Side-chain substitutions in a minibinder against an ArsR-type protein

An arginine stands out among the leucines, valines and tyrosines of a largely helical site on the target, an HTH arsR-type domain-containing protein from Pseudomonadota. The binder examined at this site is a helical minibinder of 63 residues. All structures and binding effects described here come from computation rather than measurement.

Target sequence: MKIELAASQLESLGNPTRLRLYRALVRAGVGGLPVGGLQQKLNIPASTLSHHCRKLIDAGLVTQERTGTTLICRANYKAMTSLVGYLADECCADGACEERRETAEA

Starting binder sequence: SPAEEARRNREDLAEFLLEELKRHGFISEEGAEKIAARLAEQPHLGFSEWSEFLAALVRELRQ

The two are predicted to dock like this:
Amino acid sequence: MKIELAASQLESLGNPTRLRLYRALVRAGVGGLPVGGLQQKLNIPASTLSHHCRKLIDAGLVTQERTGTTLICRANYKAMTSLVGYLADECCADGACEERRETAEA
Amino acid sequence: SPAEEARRNREDLAEFLLEELKRHGFISEEGAEKIAARLAEQPHLGFSEWSEFLAALVRELRQ
Repeated sequence: MKIELAASQLESLGNPTRLRLYRALVRAGVGGLPVGGLQQKLNIPASTLSHHCRKLIDAGLVTQERTGTTLICRANYKAMTSLVGYLADECCADGACEERRETAEA
Repeated sequence: SPAEEARRNREDLAEFLLEELKRHGFISEEGAEKIAARLAEQPHLGFSEWSEFLAALVRELRQ
């Protein structure tokens, strides 16, 4: 994971509404939550929810899928794993560090 | 106040990130508590500095 992406994701989570939104999705698991369920849980207007979901989607932390008439929001667990790995110094193995390039091998 | 709100938002973000770090096996519960205490000692950091400090604390504990 690159430092610029990690910084962007952390900044997107630095808003109280987006953090509450993201936490709800992480706790919901791989199935996510329909938009209506998120609205109820967060008690915010639909336009506000839509705005914050788009910010998280643009940061790569949330995905949306339409199933029939329902819009499902999900946490991107792969992105979350990459972010926490970055915090724990696993990102230095990803090629953002010169060590990765040097050991890339013959 | 805006400063108090910003501090509370960061405490909430720290709690979330530390929970995720624990869930992924990168830190222990005791480690998470130590990091949270260390972050609370620096209430006036800008967001960039705060996030770098969090990362540094995680990495320090993992050594």

In the starting model, the binder's first helix lies across target residues that include Leu19, Arg23, Met80 and Val84. Its third helix and tail meet the target from Tyr86 to Glu90, where a helix gives way to a loop. Each round alters the best design so far, termed the parent, and is judged against it.

In round 1, changing binder Glu19 to Arg leaves a binder predicted to be weaker than the parent. The glutamate, on the first helix, forms a salt bridge with target Arg23, whereas the arginine sets a like charge beside it. Repulsion is a likely cause, although the bridge from binder Arg62 to target Glu90 also disappears.

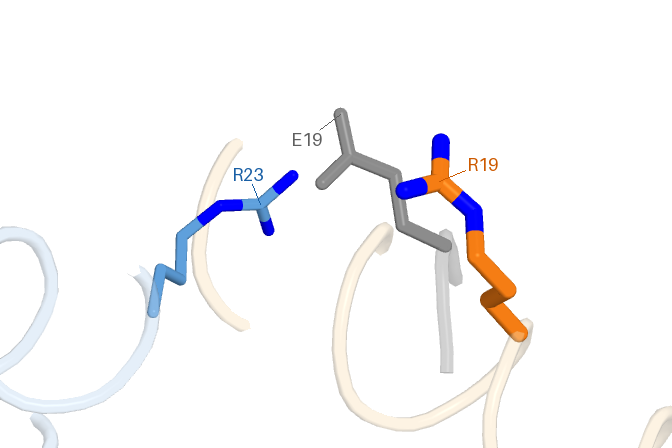
Binder Glu19 to Arg beside target Arg23, with the old side chain in gray, the new one in orange and the target in blue. These views use one predicted model apiece and draw its polar contacts as dashes; the text follows the consensus of the predictions, so the two can differ.

For round 2, the expectation is that binder Phe16 to Met, together with Arg59 to Lys, weakens binding. Methionine keeps the ring's contacts with target Leu19, Tyr22 and Arg23 but misses Val26 and Met80. On the third helix, lysine still touches target Asp89 but lacks the arginine's hydrogen bonds to the Tyr86 and Leu87 backbone. Either substitution could be responsible.

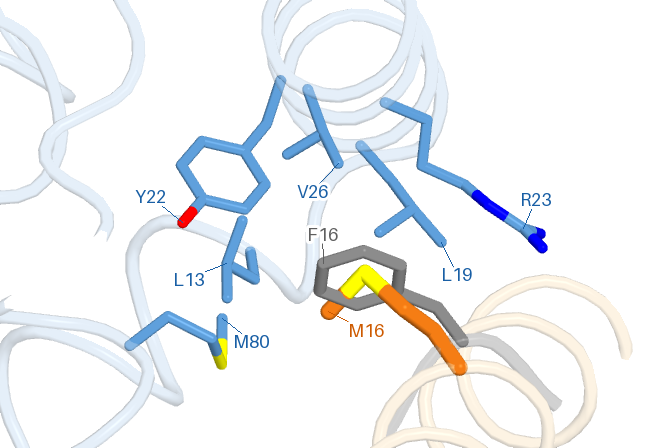
Binder Phe16 to Met among target Leu13, Leu19, Tyr22, Arg23, Val26 and Met80.

The binder variant of round 3, Leu17 to Ala, shows greatly reduced predicted binding. The leucine reaches from the first helix to target Leu10 and Leu87, which lie far apart in sequence. The variant cannot be placed reliably on the target, but a methyl group is presumably too small to fill this hydrophobic space.

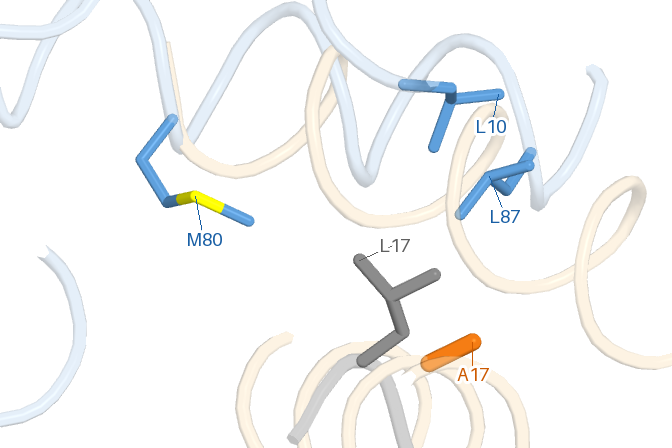
Binder Leu17 to Ala, overlaid on the parent's pose, with target Leu10, Met80 and Leu87.

Incorporating Asn9 to Ile into the binder's first helix in round 4 is predicted to make little difference to affinity. Asparagine rests against target Pro16, and isoleucine extends that contact to Gly14, Asn15 and Leu19. Losses elsewhere may offset the gain, since binder Ala55 leaves target Leu87 and binder Arg62 loses its salt bridge. The parent is retained.

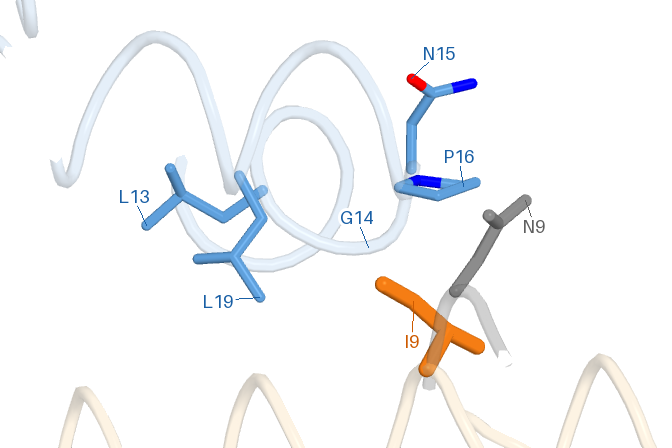
Binder Asn9 to Ile near target Gly14, Asn15, Pro16 and Leu19.

The conclusion for binder Asn9 to Tyr, in round 5, is that modelled binding deteriorates sharply. No dependable bound arrangement emerges to compare with the asparagine's contact on target Pro16. Since isoleucine is tolerated, the longer, rigid aromatic side chain may simply exceed the room available.

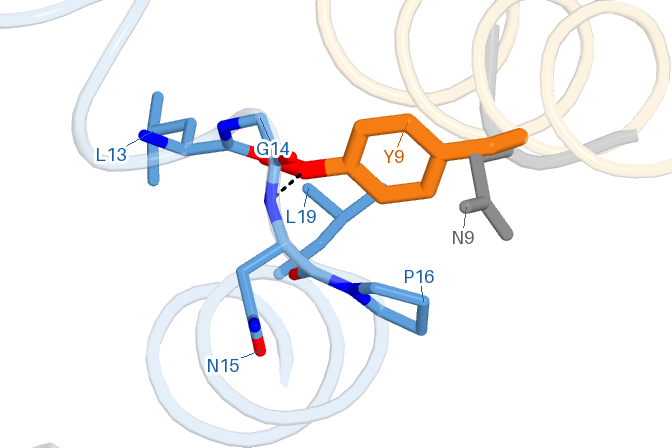
Binder Asn9 to Tyr near target Gly14, Asn15, Pro16 and Leu19.

In round 6, changing binder Glu33 to Arg yields a binder predicted to be stronger. Neither side chain makes a lasting target contact from this position on the second helix, and binder Ala55 loses its packing against target Leu87, so the contacts do not explain the gain. The Arg33 variant becomes the parent.

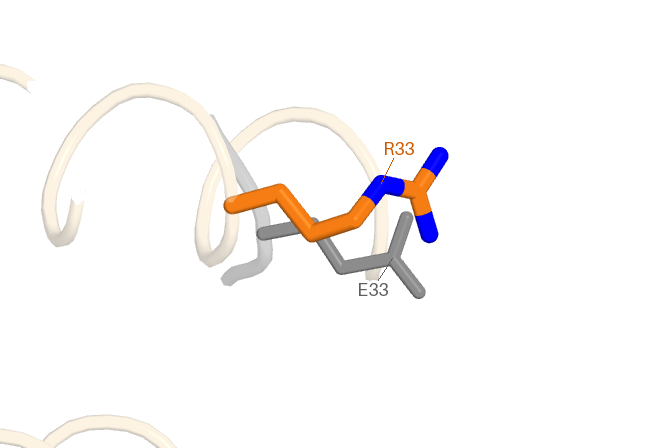
Binder Glu33 to Arg, with no target residue close enough to be drawn.

For round 7, the expectation is that Arg62 to Lys, in the binder's tail, leaves binding about the same. In this parent the arginine hydrogen-bonds to the backbone of target Ala88 and Asp89. Lysine keeps the Ala88 bond and pairs with target Glu90, while binder Glu19 loses its bridge to target Arg23. Either positive side chain appears adequate, and Arg62 stays.

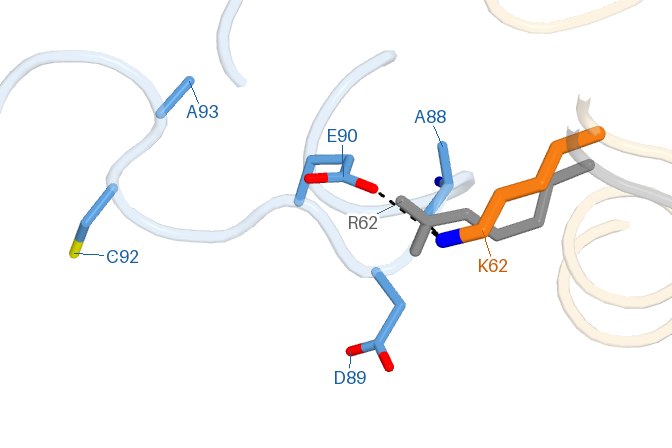
Binder Arg62 to Lys alongside target Ala88, Asp89 and Glu90.

The binder variant of round 8, combining Glu20 to Trp with Phe26 to Val, shows far poorer computed binding. In the parent, Glu20 touches target Met80, and Phe26, in the loop after the first helix, covers target Val84, Gly85, Ala88 and Glu90. The variant's position on the target is uncertain, and this round alone cannot apportion the loss.

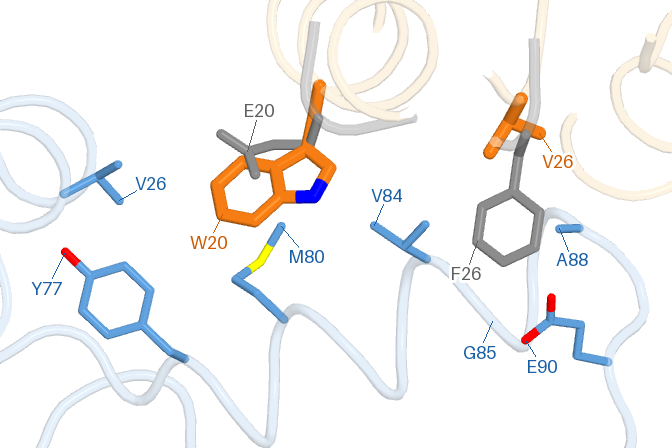
Binder Glu20 to Trp and Phe26 to Val, with target Val26, Tyr77, Met80, Val84 and Ala88.

Incorporating binder Glu20 to Tyr and Arg59 to Phe in round 9 is predicted to reduce affinity severely. The parent's side chains lie against target Met80 and Asp89, respectively, and the variant gives no trustworthy complex. Phenylalanine may be a poor replacement for a positive charge beside an acidic loop, but its effect cannot be separated from that of the tyrosine.

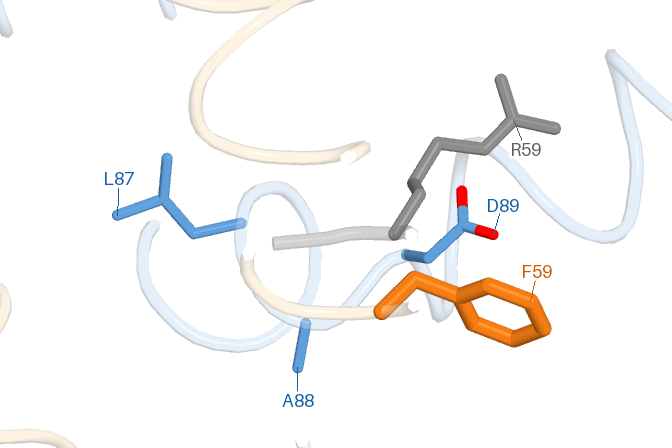
Binder Arg59 to Phe beside target Leu87, Ala88 and Asp89.

The conclusion for binder Phe26 to Tyr with Gln63 to Asn, in round 10, is that predicted binding improves. Tyrosine covers the same target residues as phenylalanine, and the terminal residue has no stable target contact in either form. Binder Leu54 newly meets target Leu87, which may help, but neither substitution can be credited individually. Both are carried forward.

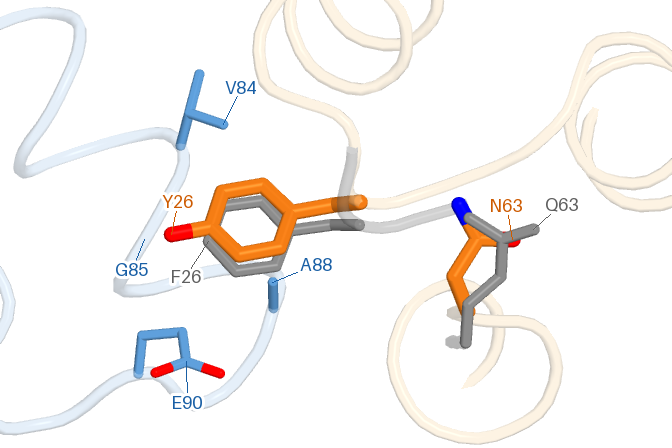
Binder Phe26 to Tyr and Gln63 to Asn, with target Val84, Gly85, Ala88 and Glu90.

In round 11, changing binder Glu20 to Trp on its own produces a binder computed to be stronger. Glutamate touches only target Met80, whereas the indole spreads from the first helix over Val26, Tyr77, Met80 and Val84, probably burying more of this hydrophobic patch. Trp20 joins the parent. The result also points to the valine substitution as the liability in round 8, although the backgrounds differ.

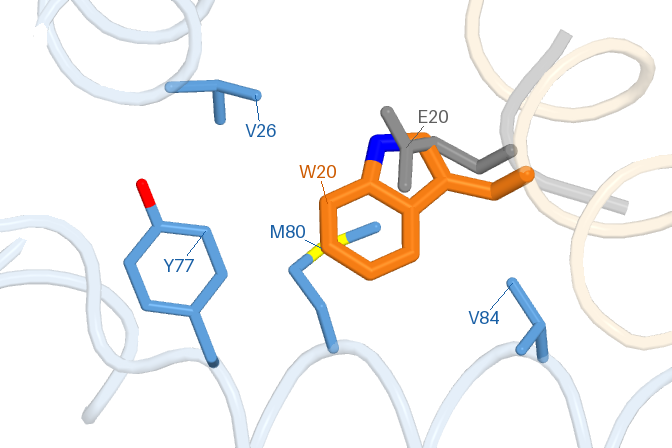
Binder Glu20 to Trp against target Val26, Tyr77, Met80 and Val84.

For round 12, the expectation is that binder Arg62 to Met weakens binding greatly. Here the arginine hydrogen-bonds to the backbone of target Ala88 and forms a salt bridge with Glu90. Methionine merely rests against Ala88, and binder Arg59 loses its own contact with that residue. Given the tolerance of lysine, charge and hydrogen bonding seem to matter more than a long side chain alone.

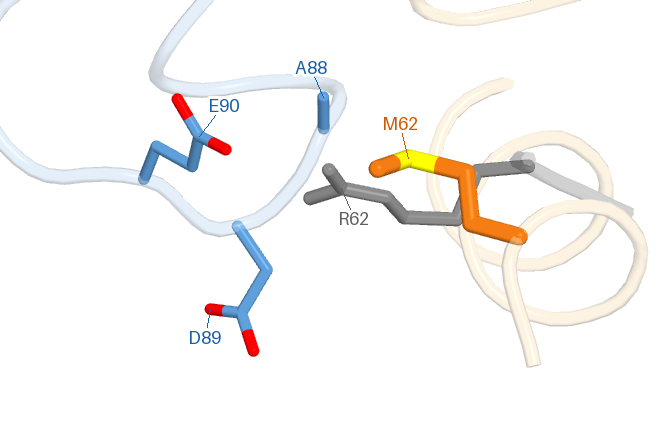
Binder Arg62 to Met alongside target Ala88, Asp89 and Glu90.

The binder variant of round 13, Asn9 to Ser, shows essentially unchanged predicted binding. In the current parent, asparagine hydrogen-bonds to the backbone of target Gly14 and touches Pro16. Serine does both, suggesting that a small polar group suffices. Asn9 is kept.

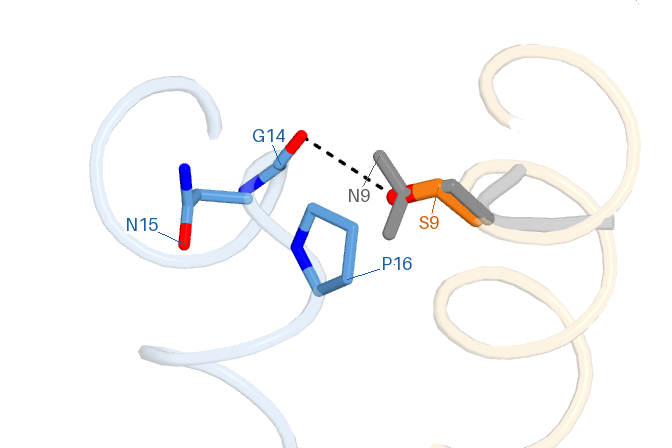
Binder Asn9 to Ser near target Gly14, Asn15 and Pro16.

Incorporating binder Tyr26 to Lys in round 14 is expected to lower affinity steeply. Of the ring's contacts with target Val84, Gly85, Ala88 and Glu90, lysine retains only Ala88. Binder Arg59 also loses its backbone hydrogen bonds to target Tyr86 and Leu87. A flexible, charged chain apparently cannot replace a flat ring over the shallow surface that glycine and alanine present.

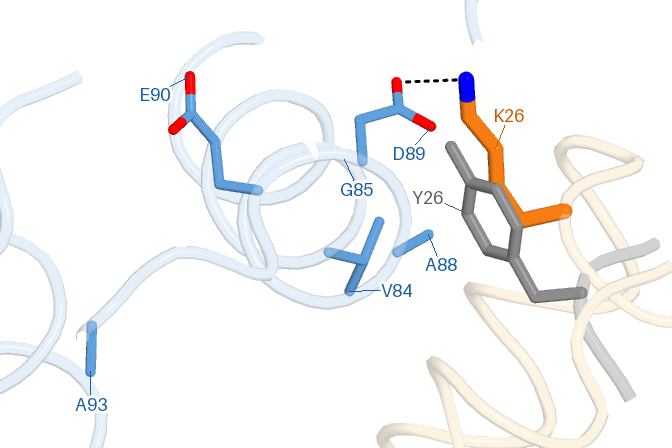
Binder Tyr26 to Lys against target Val84, Gly85, Ala88 and Glu90.

The conclusion for binder Phe16 to Leu, in round 15, is that computed binding deteriorates. Leucine keeps target Tyr22 but loses Leu19, Arg23, Val26 and Met80, and binder Leu17, Trp20 and His24 each give up some packing. Hydrophobicity alone thus seems insufficient without the ring's reach, in keeping with the smaller footprint of methionine in round 2.

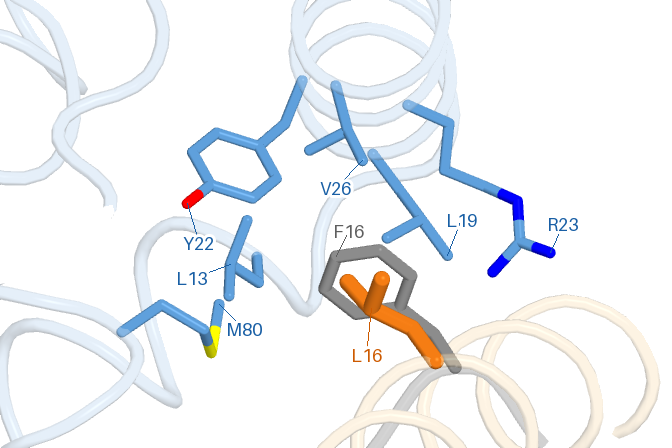
Binder Phe16 to Leu among target Leu13, Leu19, Tyr22, Arg23, Val26 and Met80.

In round 16, changing binder His24 to Asn gives a design predicted to bind much like the parent. The histidine, late in the first helix, hydrogen-bonds to target Thr81 and lies against Val84. Asparagine only grazes them, and binder Trp20 parts from Val84 as well, so these contacts appear to contribute little. The parent keeps His24.

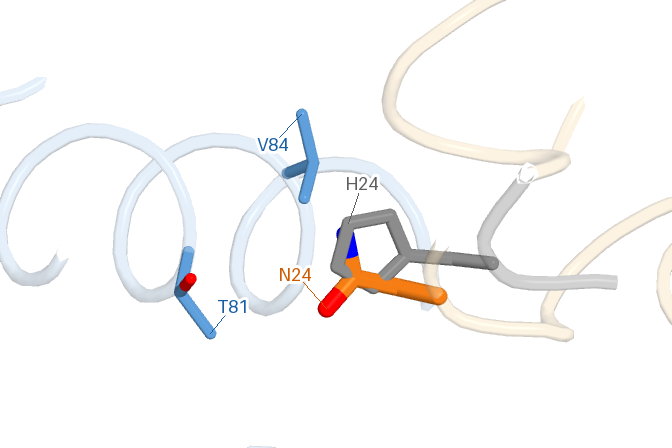
Binder His24 to Asn beside target Thr81 and Val84.

For round 17, the expectation is that binder Trp20 to Gln, together with His24 to Asn, weakens binding. Glutamine reaches only target Met80, giving up Val26, Tyr77 and Val84, while asparagine touches Val84 without bonding to Thr81. Because His24 to Asn alone is about neutral in the same parent, removal of the indole is the likelier cause.

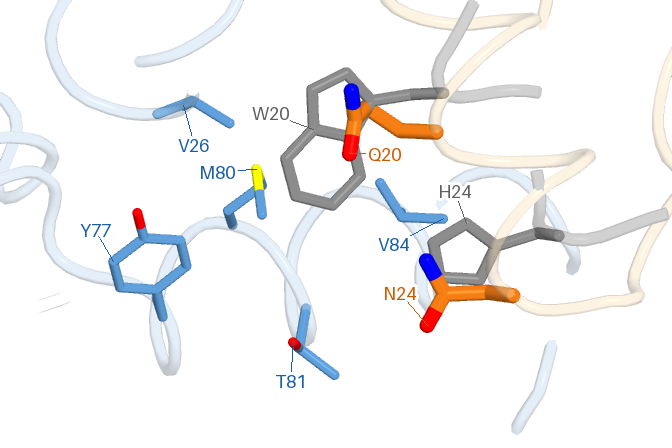
Binder Trp20 to Gln and His24 to Asn, with target Val26, Tyr77, Met80, Thr81 and Val84.

The best design overall is that of round 11, which carries Glu20 to Trp, Phe26 to Tyr, Glu33 to Arg and Gln63 to Asn. It is predicted to bind far better than the starting design, and its interface is modelled with confidence.

Final binder sequence: SPAEEARRNREDLAEFLLEWLKRHGYISEEGARKIAARLAEQPHLGFSEWSEFLAALVRELRN

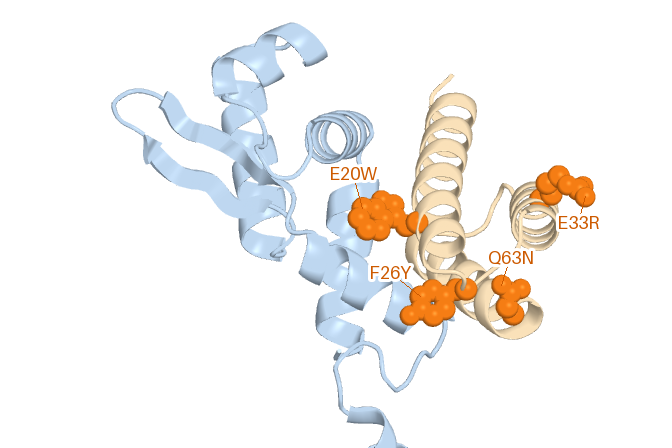
The whole final complex, with the target in pale blue, the binder in pale orange and the side chains that differ from the start as orange spheres.

Against this target, the predictions favor a binder with a broad hydrophobic face rich in aromatic residues. On the binder, this means phenylalanine at position 16 against target Leu19, Tyr22 and their neighbors, leucine at 17 spanning target Leu10 and Leu87, tryptophan at 20 over the patch around target Met80, and tyrosine or phenylalanine at 26 across target Gly85 and Ala88. Beside the target's acidic loop they favor positive hydrogen-bond donors, namely arginine or lysine at binder position 62 and, less certainly, arginine at 59, which is never varied alone.

Binder position 9 accepts asparagine, serine or isoleucine, position 24 accepts histidine or asparagine, and arginine is preferred to glutamate at 33 for reasons the contacts leave open. The predictions disfavor smaller side chains at binder positions 16, 17 and 20, loss of the ring at 26, a bulky ring at 9, an uncharged side chain such as methionine at 62, and a positive charge at 19 facing target Arg23.